Fitting a minibinder to a Haloferax stress response protein

The binder covers a patch of a Haloferax stress response protein made of an exposed strand, neighbouring helices and loops, with charged residues around a largely nonpolar centre. The 83-residue minibinder lays its first helix across this patch and pairs its second strand with the target's. Structures and outcomes here are all computed: a model judges each edit from the interface it predicts, and nothing is measured.

Target sequence: MYQSILVPIDGTDASHAALQHALSIAEPFDAAVHVITVVEPSGGGLGFASNDVAELDAAIQDLVEAAVAARERTTVEIQTEVRRAQTPYDGILAHSEAVDADLIVAGRHGSTSLPEAILGGTADRLARLSPVPVVLVPRPEESSD

Starting binder: SEEEEKERKQYRRMKRLFELLMRLAEREGKDPKEFLKEILKELEKQAKEGEPYGSIKFPEAGIEVRLNRKQAKIFRKVLKAVL

The predicted pose of the binder on its target:
Amino acid sequence: MYQSILVPIDGTDASHAALQHALSIAEPFDAAVHVITVVEPSGGGLGFASNDVAELDAAIQDLVEAAVAARERTTVEIQTEVRRAQTPYDGILAHSEAVDADLIVAGRHGSTSLPEAILGGTADRLARLSPVPVVLVPRPEESSD
Amino acid sequence: SEEEEKERKQYRRMKRLFELLMRLAEREGKDPKEFLKEILKELEKQAKEGEPYGSIKFPEAGIEVRLNRKQAKIFRKVLKAVL
Repeated sequence: MYQSILVPIDGTDASHAALQHALSIAEPFDAAVHVITVVEPSGGGLGFASNDVAELDAAIQDLVEAAVAARERTTVEIQTEVRRAQTPYDGILAHSEAVDADLIVAGRHGSTSLPEAILGGTADRLARLSPVPVVLVPRPEESSD
Repeated sequence: SEEEEKERKQYRRMKRLFELLMRLAEREGKDPKEFLKEILKELEKQAKEGEPYGSIKFPEAGIEVRLNRKQAKIFRKVLKAVL
């Protein structure tokens, strides 16, 4: 039975932990893992365009590095995609439809430091509105030591 | 109808979720039958309290599985049929 698992990556420790968890889930089911980064449009002005490009390049590099590292450690099928959308939520749901995802595995928090009981904005919208189940993965605690 | 086809797709997704949760329970050394009973009890409590979603927690890993209200209703039916 094929299963398709979608993992959004945004460069945070929580999103990388989500990828590792998704690979652990996928392995026994021989499921494919789709890793995406959602790129929002810039504000439309011509002020400081180089900062937006640098952020885009960093996000893409994080996606590529995460996928390369994962492929070295697993035989799970991994596909990557950069998706443009107005919000991360919109991009995640659009891609979920495109790959007919059975499951979304996402970090519980985004780039902001939130109390553990409070979801990040994208995670909250996914948990409430996603047409497929959502696995929320916390950032690693005490990972530096 | 289109609505009925969407519901059948969600039912198939919930059956796949059941299989996934069984494997996660085994990896954590939990008795699968007792684990599923605990999940059903918690999902029924959440529905009775009017929660807009279902939540299944794996406390040792800190992982949470979220279902929207419709998915949670379908998943409770799947669990009742198995238990």

Edits are always to binder residues, and the residues they touch are the target's. The starting design is the first running best.

The first candidate combines Arg13Met, Arg27Ser and Leu67Thr. Arg13 forms a salt bridge with Asp100, hydrogen-bonds to nearby backbone and rests on Val132; Arg27 grazes Ser24, and Leu67 sits on Pro133. Predicted binding is essentially unchanged, so the start stays. Met13 keeps only Val132, Ser27 has no lasting contact and Thr67 just brushes Pro133, suggesting that the lost polar bonds are dispensable.

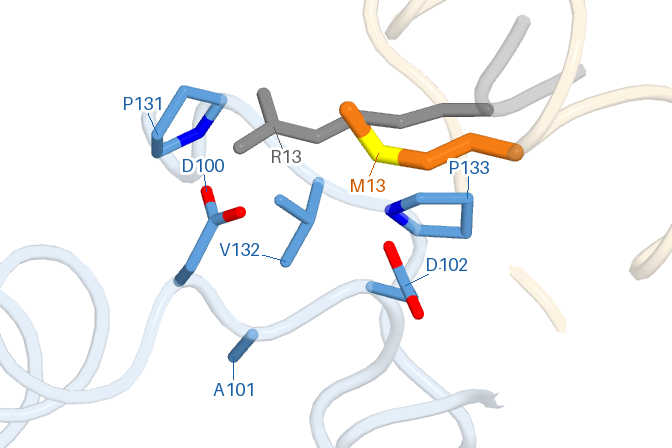
Arg13Met near Asp100 and Val132, with the old side chain gray, the new one orange and target residues blue. Each close-up shows one of several predicted models, with close polar atoms joined by dashes; the text counts only contacts that most of the models share.

Leu20Asn and Leu67His replace leucines that lie against Ile25 and Pro133, respectively. The pair is predicted to destabilize the complex severely, and the model cannot place the binder reliably. Polar groups probably suit these nonpolar surfaces poorly, though the edits cannot be separated.

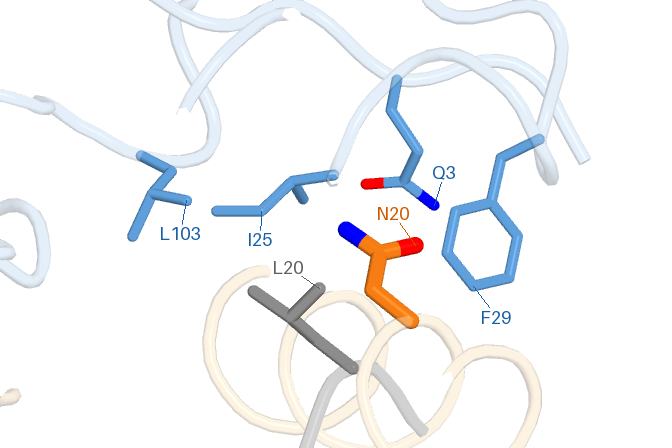
Leu20Asn with Ile25, Phe29 and Leu103.

Arg13Tyr changes only the arginine that pairs with Asp100. In silico, it performs on a par with the running best, which stays. The ring lies against Asp102, Val132 and Pro133, and that packing may offset the missing salt bridge.

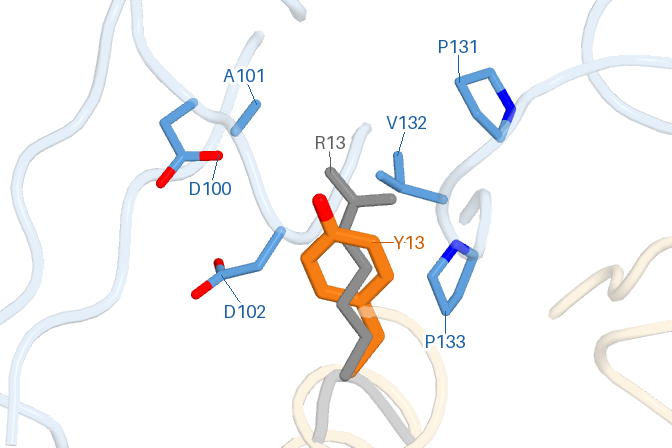
Arg13Tyr with Asp100, Asp102, Val132 and Pro133.

Next come Leu17Tyr and Glu64Met. Leu17 rests on Pro133, while Glu64 forms a salt bridge with Arg108 and pairs its backbone with Leu136. This candidate is far less likely to bind, by the model, and has no trustworthy placement. Tyrosine may crowd Pro133, or methionine may be a poor neighbour for Arg108.

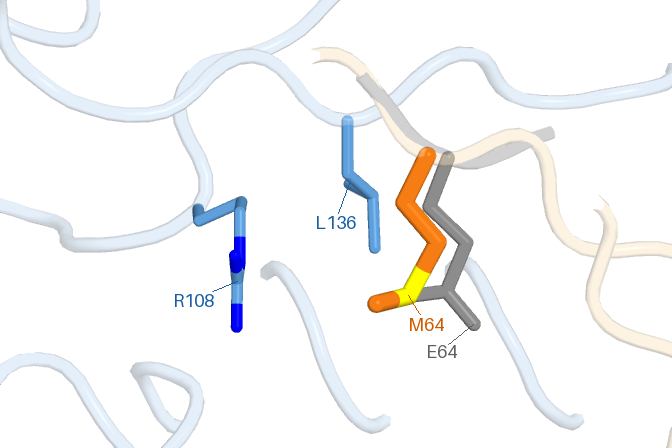
Glu64Met with Arg108 and Leu136.

Ala61Leu enlarges a loop residue that only grazes Pro138. Predicted binding holds level, and the edit is not kept. The leucine finds no steady partner, so its extra bulk seems to go unused.

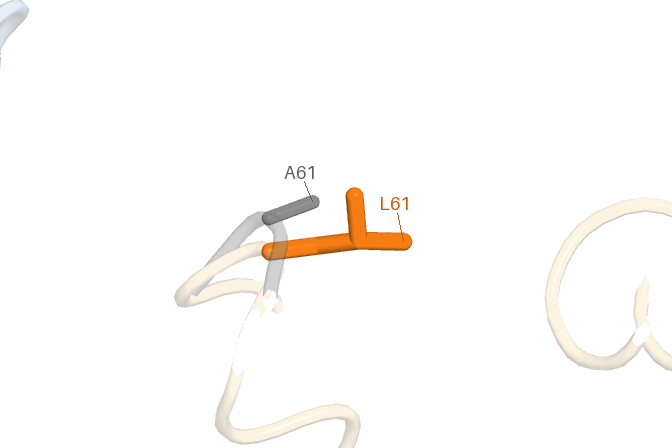
Ala61Leu, with no target residue near enough to draw.

Ala61Ser puts a hydroxyl at the same spot beside Pro138. It outperforms the start in silico and becomes the running best. Serine still only grazes Pro138, so the contacts do not explain the gain.

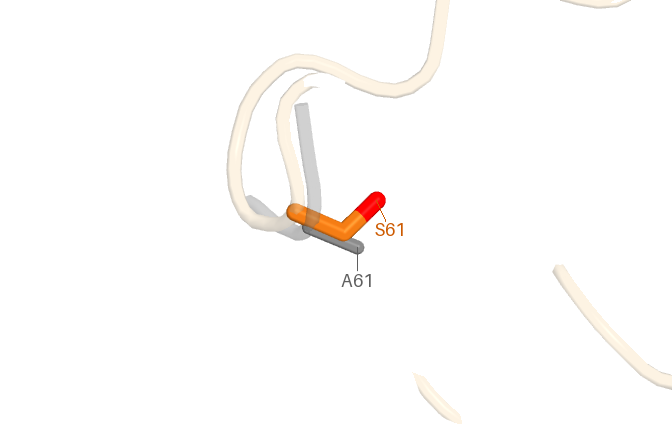
Ala61Ser, with no target residue in drawing range.

Arg66Leu, Asn68Ser and Gln71Leu arrive together. Arg66 lies on Ala127 and Leu136, close to the likewise positive Arg108. Asn68 hydrogen-bonds to the backbone of Ser130, and Gln71 to that of Ser130 and Pro131 while touching Val132. The set is predicted to stabilize the complex and is carried forward. Leu66 keeps the packing and the backbone pairing with Val134, Ser68 bonds backbone to backbone with Ala127, and Leu71 covers Pro131, Val132 and Pro133. The binder's Tyr53 also reaches Leu119. Less charge repulsion and better nonpolar cover probably help, but no single edit can take the credit.

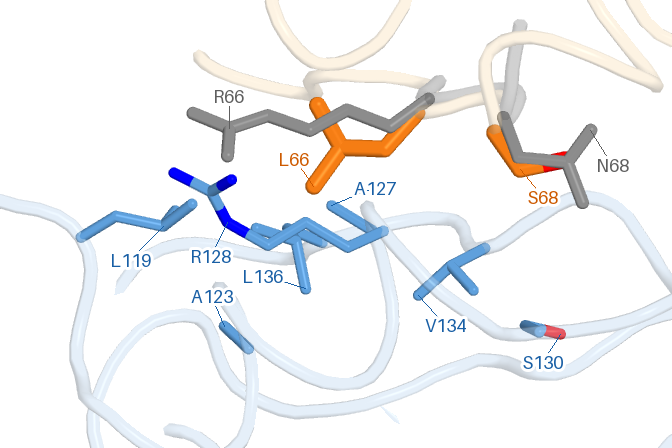
Arg66Leu and Asn68Ser with Ala127, Ser130, Val134 and Leu136.

Arg13Leu and Arg16Phe alter the first helix. In the running best, Arg13 forms salt bridges with Asp100 and Asp102, and Arg16 touches Met1 and Tyr2. Predicted binding is improved, and both edits are kept. Leu13 lies against Asp102, Val132 and Pro133, while Phe16 settles among Gln3, Phe29, Asp102 and Leu103. The binder's Arg27 now hydrogen-bonds to Ser24. Since earlier hydrophobic replacements at 13 were neutral, the phenylalanine may matter more, though it is never tested alone.

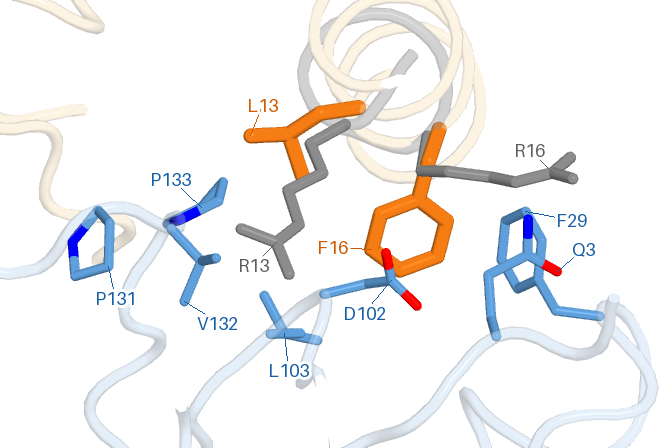
Arg16Phe and Arg13Leu with Phe29, Leu103, Val132 and Pro133.

Ser61Asp, Glu64Pro and Ser68Ala change the residue near Pro138, the partner of Arg108 and Leu136, and the backbone link to Ala127. The candidate underperforms badly in silico, leaving the binder's position uncertain. Proline is the likeliest cause, since it lacks the backbone NH used in strand pairing, but the other edits may contribute.

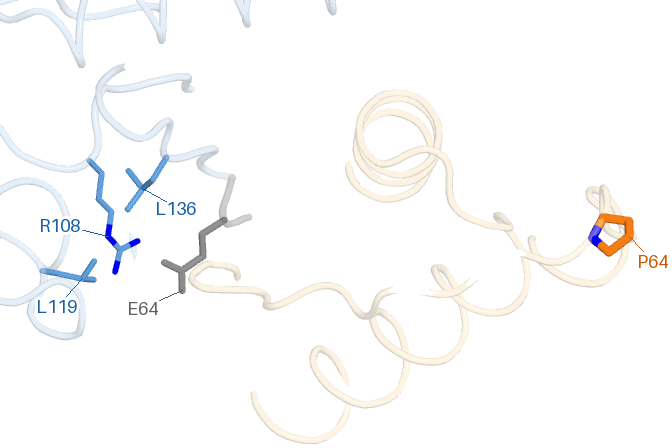
Glu64Pro, overlaid on the earlier design's pose, with Arg108 and Leu136.

Glu19Asp shortens a side chain lying on Phe29, and Glu64Arg reverses the charge facing Arg108. The model finds binding about as likely as before, and neither edit is adopted. Asp19 still meets Phe29, and Arg64 loses the salt bridge but stays paired with Leu136. The backbone at 64 seems to count for more than the charge.

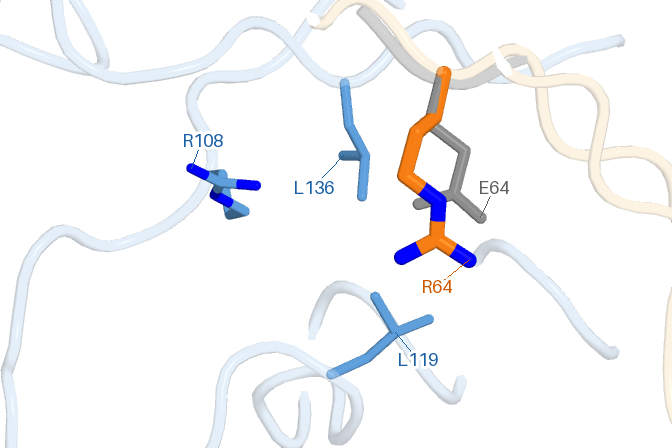
Glu64Arg with Arg108, Leu119 and Leu136.

Glu19Leu, Arg27Thr and Leu71Trp replace the residues on Phe29, on Ser24 and over the Pro131 to Pro133 loop. Predicted binding is reduced. Leu19 keeps Phe29, Thr27 loses Ser24, and Trp71 holds only Pro131. The binder's Leu13 also leaves Pro133 and its Ser68 leaves Ala127, although its Arg12 gains salt bridges with Asp100 and Asp102. Tryptophan may be too large for this loop, shifting the binder.

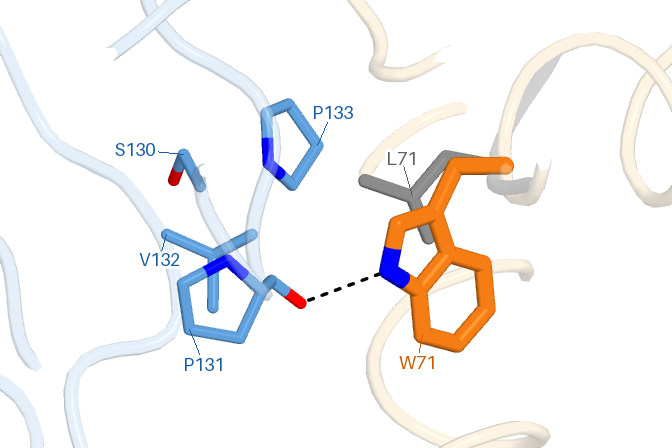
Leu71Trp with Pro131, Val132 and Pro133.

Another candidate joins Glu64Leu, Leu66Ile and Ser68Leu, along the stretch that pairs with Leu136, Val134 and Ala127. A large destabilization is predicted, with no dependable binding arrangement. Isoleucine's branch near the backbone or the bulk at 68 could disturb the pairing, or leucine could sit poorly beside Arg108; the cause stays open.

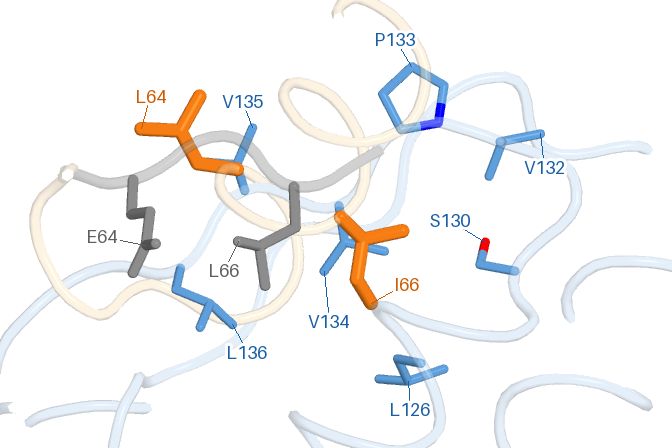
Leu66Ile and Glu64Leu, overlaid on the earlier design's pose, with Val134, Val135 and Leu136.

Arg27Ser returns with Val65Ile. Arg27 now bonds to Ser24, and Val65 skims Val134 and Val135. Predicted binding barely moves, and the running best stands. Ile65 rests on Val135 while Ser27 loses its partner, so the changes either cancel or matter little.

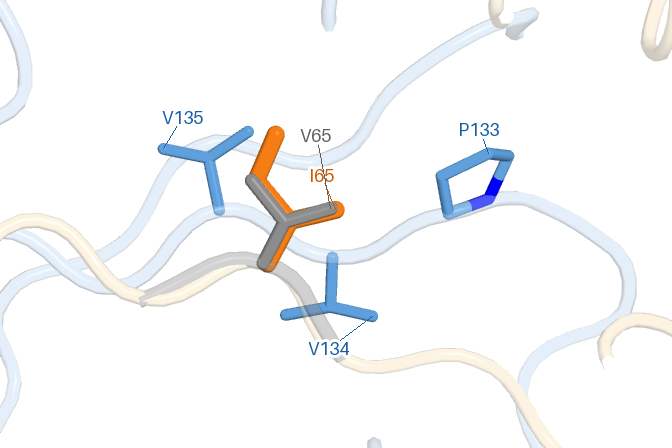
Val65Ile with Pro133, Val134 and Val135.

Glu19Ile, Glu64Gln and Ser68Val revisit the contacts with Phe29, Arg108 and Ala127. The candidate matches the running best in silico without replacing it. Ile19 stays on Phe29, Val68 trades the Ala127 bond for contact with Arg128, and Gln64 hydrogen-bonds to Arg108 while still pairing with Leu136. A neutral polar residue appears sufficient at 64.

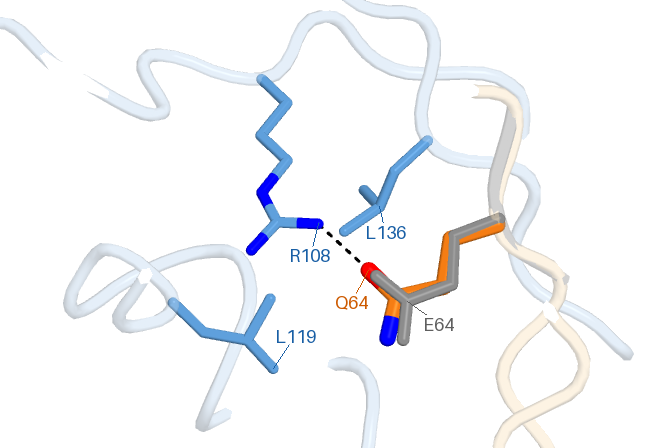
Glu64Gln with Arg108, Leu119 and Leu136.

Leu17Met changes a side chain resting on Pro133. The complex is predicted to be about as stable, and leucine stays. Flexible methionine seems to fill the same role on Pro133, although the binder's Leu13 slips off that residue and its Leu71 off Pro131.

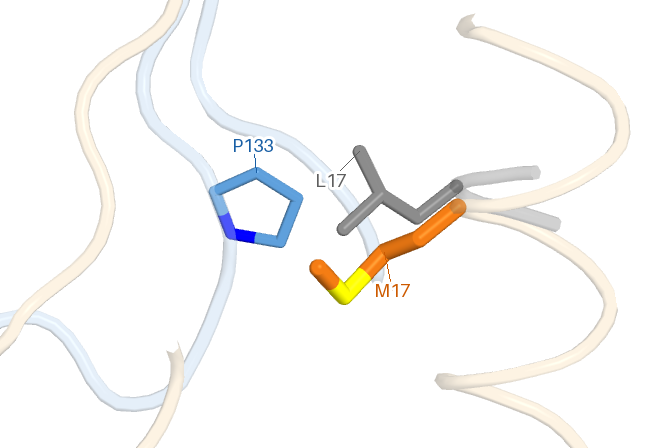
Leu17Met with Pro133.

Arg23Leu and Leu24Met alter residues that lie on Pro28 and Phe29 and graze His21, respectively. Predicted binding is much the same, so neither is kept. Leu23 retains only Phe29 and Met24 still grazes His21, suggesting a tolerant edge of the interface.

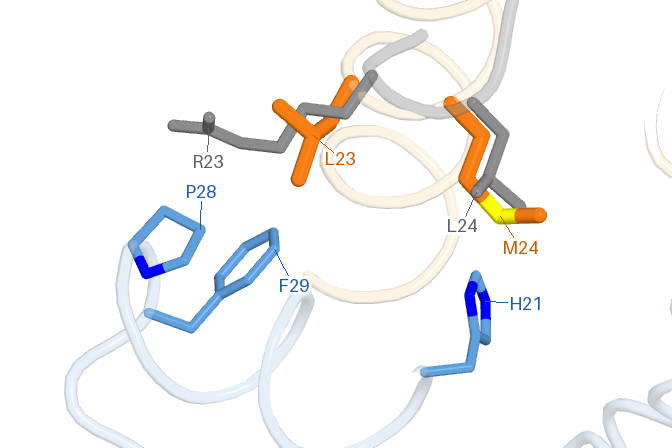
Arg23Leu and Leu24Met with His21, Pro28 and Phe29.

The best design overall carries Arg13Leu, Arg16Phe, Ala61Ser, Arg66Leu, Asn68Ser and Gln71Leu. It far outperforms the start in silico, and the model is confident of its interface.

Final binder: SEEEEKERKQYRLMKFLFELLMRLAEREGKDPKEFLKEILKELEKQAKEGEPYGSIKFPESGIEVLLSRKLAKIFRKVLKAVL

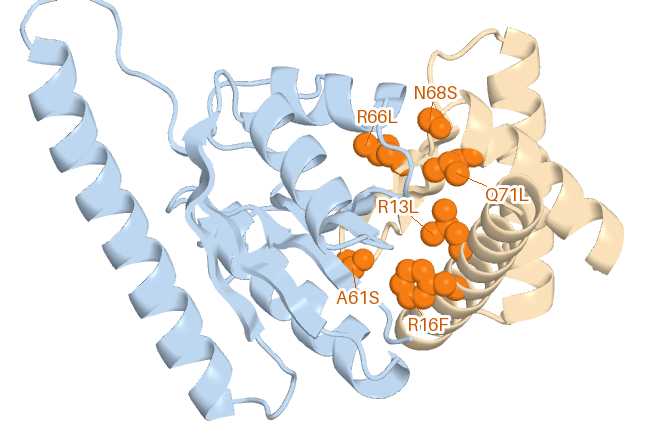
The final complex, with the target pale blue, the binder pale orange and side chains that differ from the start as orange spheres.

The predictions favor a binder that combines nonpolar packing with intact strand pairing. Leucines at binder positions 13, 17, 67 and 71 cover the target's Pro131 to Pro133 loop, while Phe16 and Leu20 meet its Phe29 and Leu103. Binder positions 64 and 66 pair with the target's Leu136 and Val134, with a polar or charged side chain at 64 and leucine at 66. Serine is favored at 61, for unclear reasons, and accompanies a gain at 68. Positions 19, 23 and 27 look forgiving, and the salt bridges at 13 and 64 appear optional.

The model disfavors designs with proline, methionine or leucine at 64, tyrosine at 17, asparagine at 20, histidine at 67, isoleucine at 66, leucine at 68 or tryptophan at 71. Each came with other edits, so these are grounds for caution rather than isolated effects.